The target is the ferredoxin subunit of a nitrite reductase or ring-hydroxylating dioxygenase: MSAGQLRLCHRDDIPEGAARGFLPLPDAPRNVIVVNRGGQLHAYMDSCPHYRGGTPMAWRKDAYLDAEGAHIACHAHGALFDIETGACVSGPCLGRKLTRVPLSEAPDGSISVPAQVAGRAARES

The starting design is a 64-residue minibinder: QSLLERVERLIRENGLIEKFLEQEPPNYKSPDFQLVYNAFKKRYSEDQIISAIMEILQRVQRAQ

Predicted starting complex, target first:
């Protein structure tokens, strides 16, 4: 484990084809979204780039995917994002990307993120 | 008082948390969303108001 890392979750917390939101610290302003696609985990800040200050993308717990489970969706404004790249593929955010969160995975399946993630959404508000 | 605090007060005073959570996806034309939008549209953009609503709904679910 590297210095400046926060434990976010365990890889088993995100079943194949699912998305989950996790707070990197109890008082963090935004979740980190983690998506399991094909056994690979992809993580992004829960902050839609449509609005300059960022918008949480789900109004219901963990509801970060479109109905087909094919894209990350911002349910505030309808933007769809590619799971593997974070790039907007449909809707009002074309030309923009979600902010990727690097993941570190320990041999026991524990997932960690850089500590700076805990403060990022507060700076964008 | 911030926009977020003012929007939260209005939503709670009008019992809208559960009504918003029952919508899937959010219906911005509904009378419930319009009530909040109309209260703040003079000074805030639609995007700012929707963002505040989403933040409040997410925070409520963190407490559950």
């Amino acid at each position: 484990m590297s210095a400046g890392q926060l434990r976010l979750c365990h890889r088993d917390d995100i079943p194949e084809g699912a998305a989950r939101g996790f707070l990197p610290l109890p008082d963090a302003p935004r979740n980190v979204i983690v998506v399991n696609r094909g056994g690979q985990l992809h993580a992004y800040m829960d902050s839609c780039p449509h609005y300059r200050g960022g918008t949480p993308m789900a109004w219901r717990k963990d509801a970060y995917l479109d109905a087909e489970g094919a894209h990350i969706a911002c349910h505030a404004h309808g933007a769809l994002f590619d799971i593997e790249t974070g790039a907007c593929v449909s809707g009002p955010c074309l030309g923009r990307k979600l902010t990727r969160v690097p993941l570190s995975e320990a041999p026991d399946g524990s997932i960690s993120v850089p500590a700076q993630v805990a403060g990022r959404a507060a700076r964008e508000s | 008082q911030s926009l977020l605090e003012r929007v939260e007060r209005l939503i709670r005073e009008n019992g809208l948390i559960e009504k918003f959570l029952e919508q899937e996806p959010p219906n911005y034309k509904s009378p419930d969303f319009q009530l909040v939008y109309n209260a703040f549209k003079k000074r805030y953009s639609e995007d700012q108001i929707i963002s505040a609503i989403m933040e409040i709904l997410q925070r409520v679910q963190r407490a559950q």

The site on the target is almost entirely loops. It includes the stretch from Thr55 to Lys61, with the large aromatic Trp59, along with His50 and Tyr51, His75 to HiS77, and Pro29 to Asn31. The binder meets it with helix 4, the end of helix 2 and the loop after helix 2. All structures and outcomes here come from computed predictions of the interface, not from measurements. Each substitution is made in the incumbent, the best binder design so far.

True or false: Pro26→Ser weakens predicted binding to the target.

Result: False; predicted binding barely shifts. Pro26, in the binder's loop, rests against target Trp59 and His75. Serine gives up that packing but forms a backbone-to-backbone hydrogen bond with target His75, which binder Glu24 now also contacts. With some packing lost elsewhere, the changes may cancel out. Proline stays.

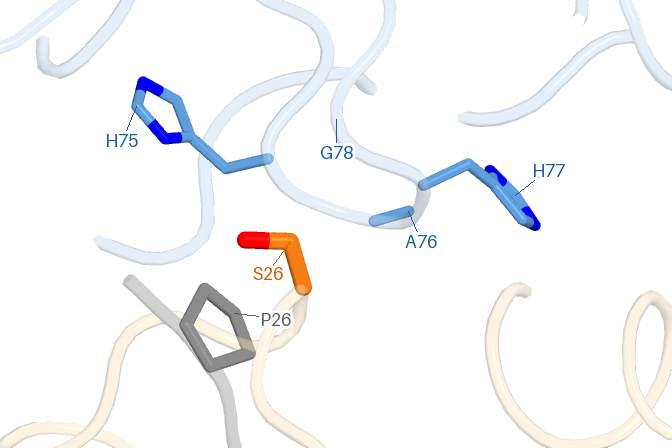
Pro26→Ser near target His75 to Gly78, with the old binder laid onto the new pose, the old side chain gray, the new one orange and target residues blue. The close-ups each come from a single predicted structure, whose polar contacts are dashed; a bond that most other predictions lack is treated as absent in the text.

Is Tyr28→Asn harmful or helpful?

Result: Neither, according to the prediction. Tyr28, in the same binder loop, hydrogen-bonds to the backbone of target His75 and Ala76 and leans on the latter. The asparagine variant cannot be placed reliably, so contacts do not explain the tolerance. Tyrosine is retained.

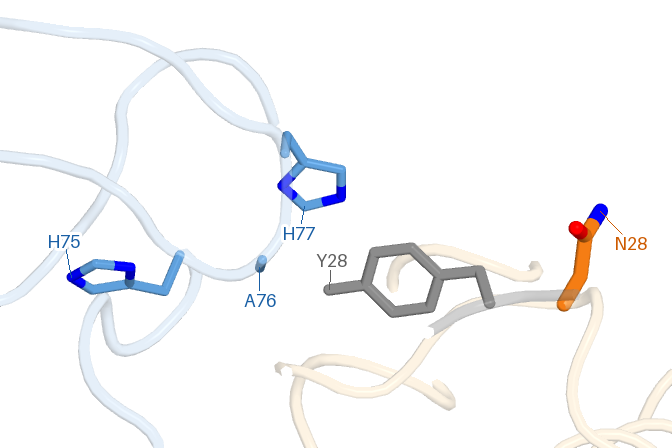
Tyr28→Asn beside target His75, Ala76 and His77.

Is binding preserved when Pro25→Phe and Met54→Ile are made together?

Result: No, predicted binding is reduced. The binder's loop residue Pro25 only grazes target Trp59, whereas Met54, on helix 4, nestles against target Thr55 through Trp59 and Ala76. Branched isoleucine may fit there less well than flexible methionine, but the variant's pose is uncertain and neither substitution can be blamed alone. Both are dropped.

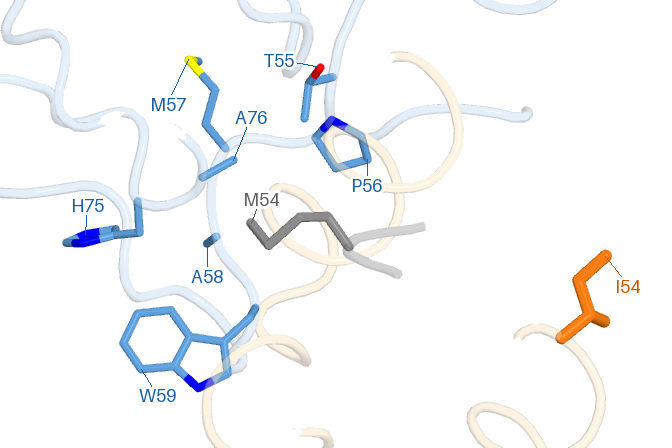
Met54→Ile among target Thr55 to Trp59, His75 and Ala76, with the variant laid onto the earlier design's pose.

Is the Glu22→Asp version a better binder than the incumbent?

Result: No, they are predicted to be on par. At the end of binder helix 2, either acid only brushes target Arg60, so shortening the side chain while keeping its charge probably matters little. Binder Glu24 loses its packing against target Trp59 at no evident cost. The incumbent stands.

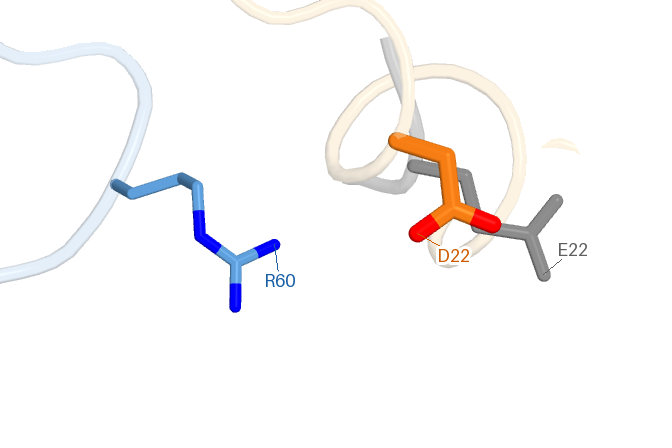
Glu22→Asp next to target Arg60.

If a design with Gln23→Met and Asp47→Leu were built, would it beat the incumbent?

Result: Probably not; they are expected to be even. In the binder's loop, position 23 loses a backbone hydrogen bond to target Trp59. On helix 4, Asp47 lies against target Tyr51 and hydrogen-bonds to target His77, while leucine packs against both and reaches target His50. Nonpolar contact may offset the lost hydrogen bonds, though other contacts shift too. Neither substitution is kept.

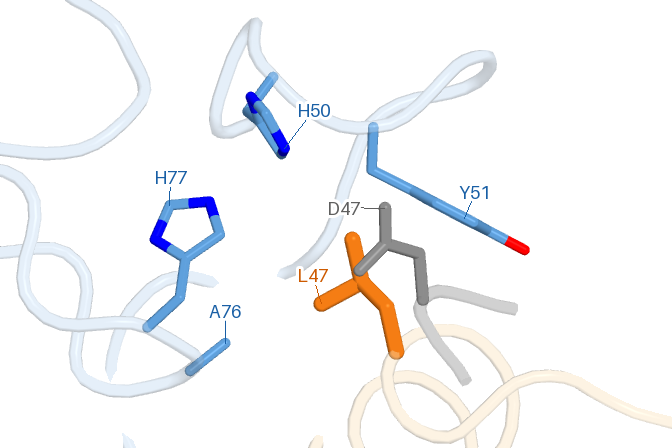
Asp47→Leu with target His50, Tyr51, Ala76 and His77.

Does pairing Leu21→Ala with Met54→Arg help or hurt?

Result: It hurts predicted binding. Leu21, on binder helix 2, makes a backbone hydrogen bond to target Arg60, which alanine could in principle keep. Arginine brings a charge to the spot where binder Met54 is closely packed, a plausible cause, although the substitutions are not separated and no dependable pose emerges. The pair is discarded.

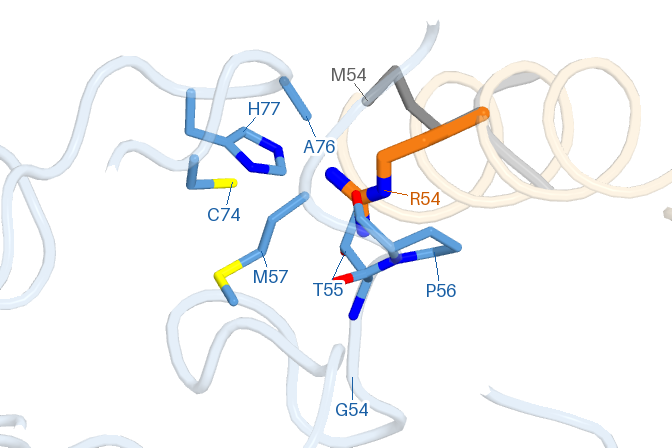
Met54→Arg near target Gly54 to Met57, Cys74, Ala76 and His77, with the variant laid onto the earlier design's pose.

True or false: Gln48→Phe makes the design a weaker binder in the model.

Result: False; modelled binding hardly moves. Glutamine and phenylalanine at this helix 4 position both lie against target Tyr51. The ring finds no additional partner, which may be why it brings no advantage. Glutamine stays.

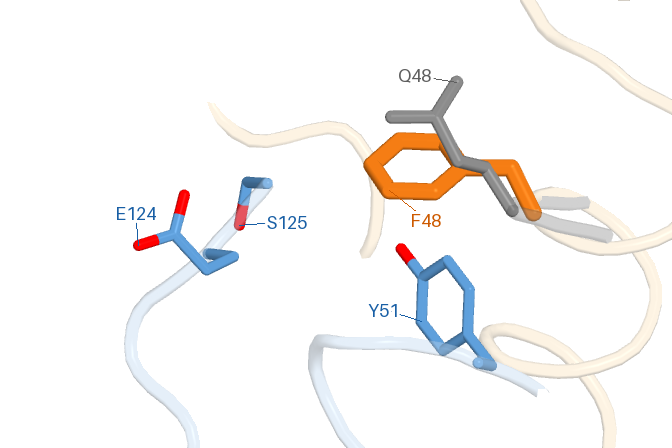
Gln48→Phe with target Tyr51, Glu124 and Ser125.

Is the combination of Gln58→Leu and Gln61→Tyr harmful or helpful?

Result: Harmful, by prediction. Both glutamines sit on binder helix 4. Gln58 hydrogen-bonds to the target's Asp46, Tyr64 and Ala58 backbone, and touches its Pro56. Gln61 hydrogen-bonds to the backbone of target Trp59 and Lys61 and rests on target Arg60. Leucine's side chain cannot hydrogen-bond, and tyrosine has a very different shape from glutamine, so this network may be disrupted. The new contacts are uncertain, as is each substitution's share of the loss. Neither goes forward.

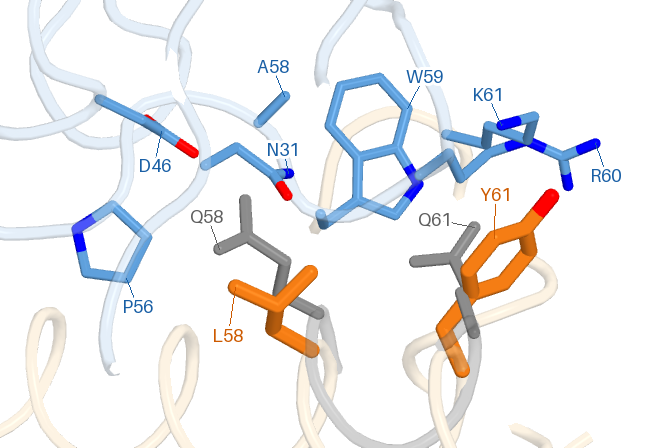
Gln58→Leu and Gln61→Tyr near target Asn31, Asp46, Pro56 and Ala58 to Lys61.

Is binding preserved in the Gln48→Leu design?

Result: Yes, predicted binding is essentially preserved. Whether leucine keeps glutamine's contact with target Tyr51 is unclear, because the pose is unresolved. Together with the phenylalanine result, this suggests that binder position 48 does not need an amide. The incumbent is unchanged.

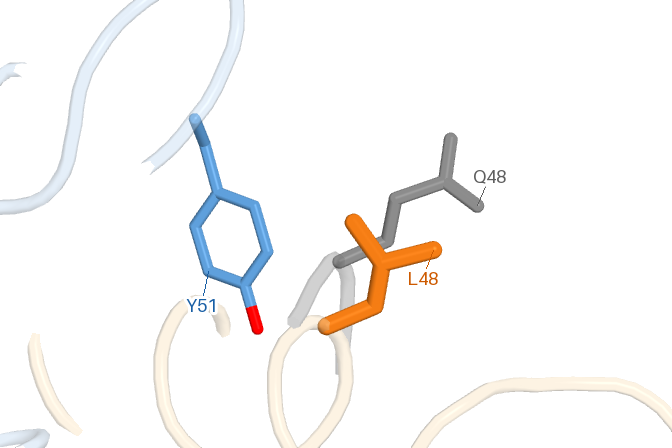
Gln48→Leu beside target Tyr51.

Does Met54→Glu make a better binder than the incumbent?

Result: No, it is predicted to be a poorer one. This time binder Met54 changes alone, so the loss can be assigned to that position. There is no trustworthy pose for glutamate, but burying a carboxylate against target Pro56, Met57, Ala58 and Trp59 would likely be costly, since the charge must shed its water. A preference for a flexible, nonpolar chain would also fit the isoleucine and arginine designs. Methionine stays.

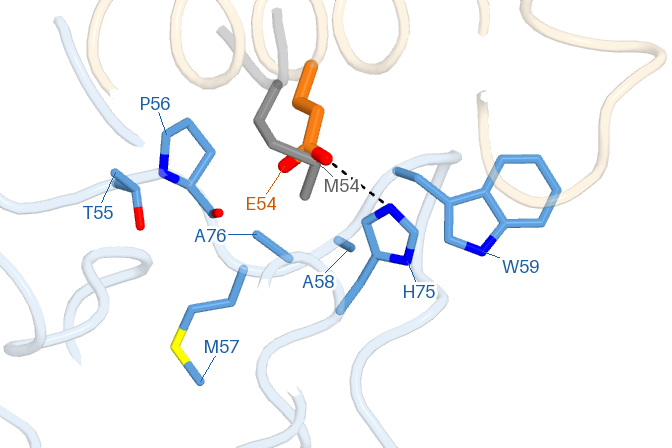
Met54→Glu among target Thr55 to Trp59, His75 and Ala76.

Assuming the Glu55→Asn design were built, would it outdo the incumbent?

Result: Probably not; the prediction puts them level. Glu55, on binder helix 4, forms a salt bridge with target Arg30 that neutral asparagine cannot reproduce. The bridge may contribute little overall, though the variant is too uncertainly placed to show whether anything compensates. Glutamate is kept.

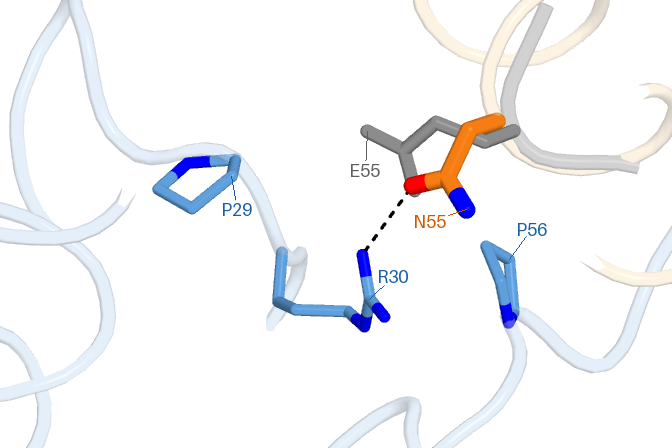
Glu55→Asn near target Pro29, Arg30 and Pro56.

Does Gln48→Tyr help or hurt?

Result: Neither, as computed. Tyrosine sits against target Tyr51, just as glutamine does. Amide, aliphatic and aromatic side chains all fare alike at binder position 48, suggesting an undemanding contact. The starting design remains the incumbent.

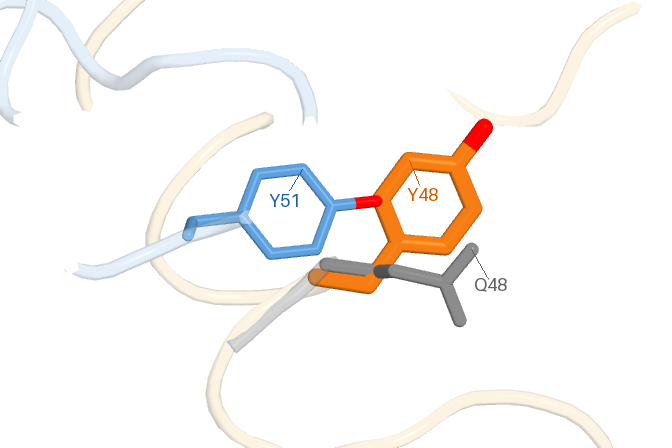
Gln48→Tyr beside target Tyr51.

True or false: Gln58→Phe together with Arg62→Asn weakens predicted binding.

Result: False; predicted binding becomes stronger. On binder helix 4, Phe58 gives up glutamine's hydrogen bonds and lies against target Pro29, Arg30, Asn31 and Pro56. A turn further along, Arg62 touches target Leu23 and hydrogen-bonds to the backbone of target Pro29, whereas Asn62 bonds to target Asn31 and Lys61.

Elsewhere, binder Phe20 and Tyr28 gain packing against target Trp59 as binder Glu24 loses it, and binder Ser51 gains a hydrogen bond to target Thr55. A flat ring may suit the surface formed by the two target prolines, but the credit belongs to the pair. Both substitutions enter the new incumbent.

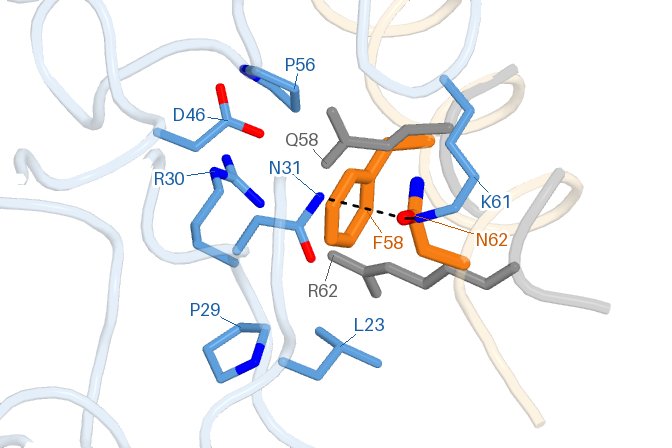
Gln58→Phe and Arg62→Asn with target Leu23, Pro29 to Asn31, Asp46, Pro56 and Lys61.

Is Pro25→Lys harmful or helpful?

Result: Helpful, and by a large predicted margin. In the incumbent, the loop residue Pro25 has no consistent contact with the target. Lysine only skims target Trp59 and His75, while binder Glu24 and Tyr28 lose their packing against target Arg60 and Trp59, respectively. These contacts do not explain the gain; one possibility is that lysine lets the loop settle more favorably than rigid proline does. Lys25 is carried forward.

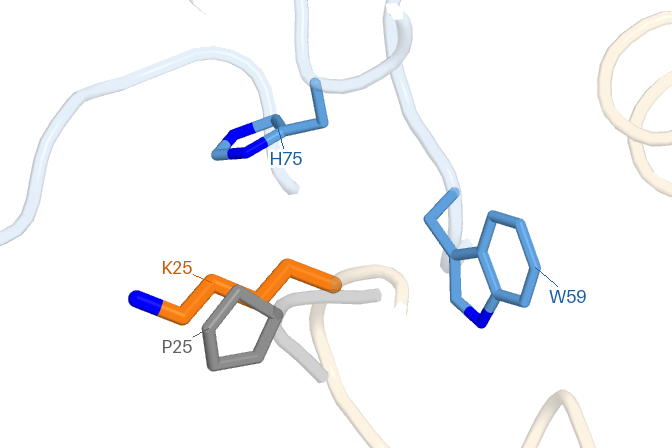
Pro25→Lys near target Trp59 and His75.

Is binding preserved in the Phe58→Tyr design?

Result: No, computed binding is reduced. Tyrosine keeps phenylalanine's packing against target Arg30, Asn31 and Pro56 and adds a hydrogen bond to the backbone of target Asn31, but loses contact with target Pro29. Accommodating the hydroxyl may shift the ring and cost more than the new bond returns. Binder Phe58 stays.

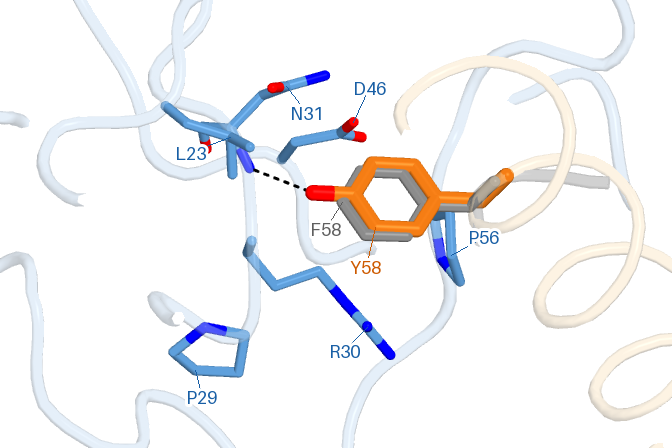
Phe58→Tyr with target Leu23, Pro29 to Asn31, Asp46 and Pro56.

Is the Glu46→Phe version a better binder than the incumbent?

Result: Yes, it is predicted to be the better binder. Glu46, on binder helix 4, makes no lasting contact with the target, and phenylalanine only just reaches target Ala76. So faint a contact does not account for the improvement, though replacing a charge with a nonpolar group at the interface's edge might contribute. Phe46 is adopted.

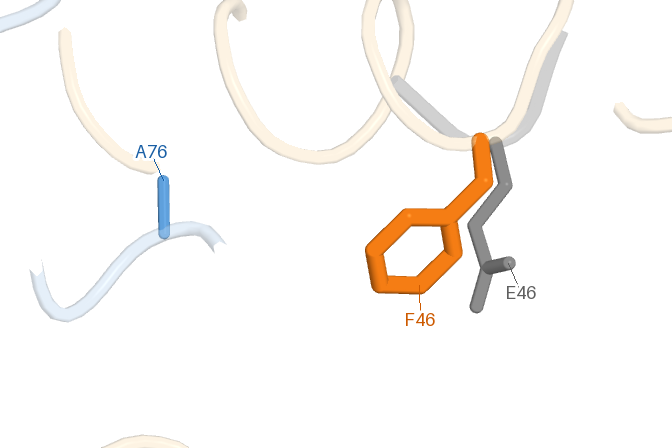
Glu46→Phe near target Ala76.

The best design overall carries Pro25→Lys, Glu46→Phe, Gln58→Phe and Arg62→Asn. Its interface is modelled with confidence, and it is predicted to bind far better than the start.

Its sequence is: QSLLERVERLIRENGLIEKFLEQEKPNYKSPDFQLVYNAFKKRYSFDQIISAIMEILFRVQNAQ

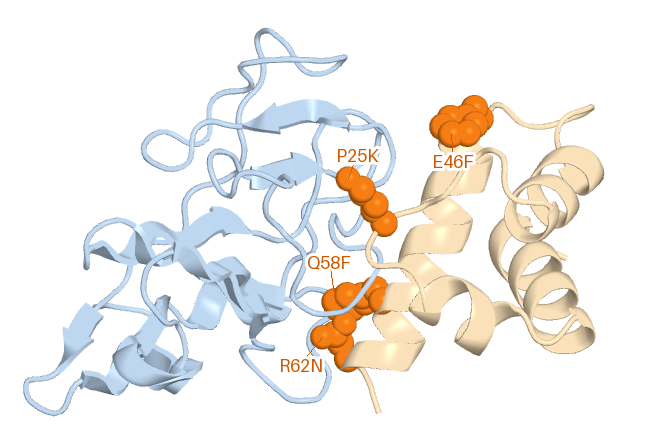
The whole complex, with the target pale blue, the binder pale orange and the side chains that differ from the start shown as orange spheres.

Against this target, the predictions favor a nonpolar center on binder helix 4. Met54 packs against target Thr55 through Trp59, His75 and Ala76, while binder Ile50 meets target Ala76 and binder Phe20, Pro26, Ile53 and Leu57 gather around target Trp59. Polar contacts surround this center: binder residues 20 to 22 make backbone hydrogen bonds to target Trp59 and Arg60, and binder Tyr28, Ser51 and Gln61 add further hydrogen bonds.

The predictions also favor phenylalanine at binder position 58 paired with asparagine at 62, lysine over proline at 25, and phenylalanine over glutamate at 46, although the last two make little direct contact. Binder positions 22, 23, 26, 28, 47, 48 and 55 tolerate the substitutions tried without benefiting from them. The changes to avoid, on these predictions, are replacing Met54, particularly with a charged residue, adding a hydroxyl to Phe58, and combining leucine at 58 with tyrosine at 61.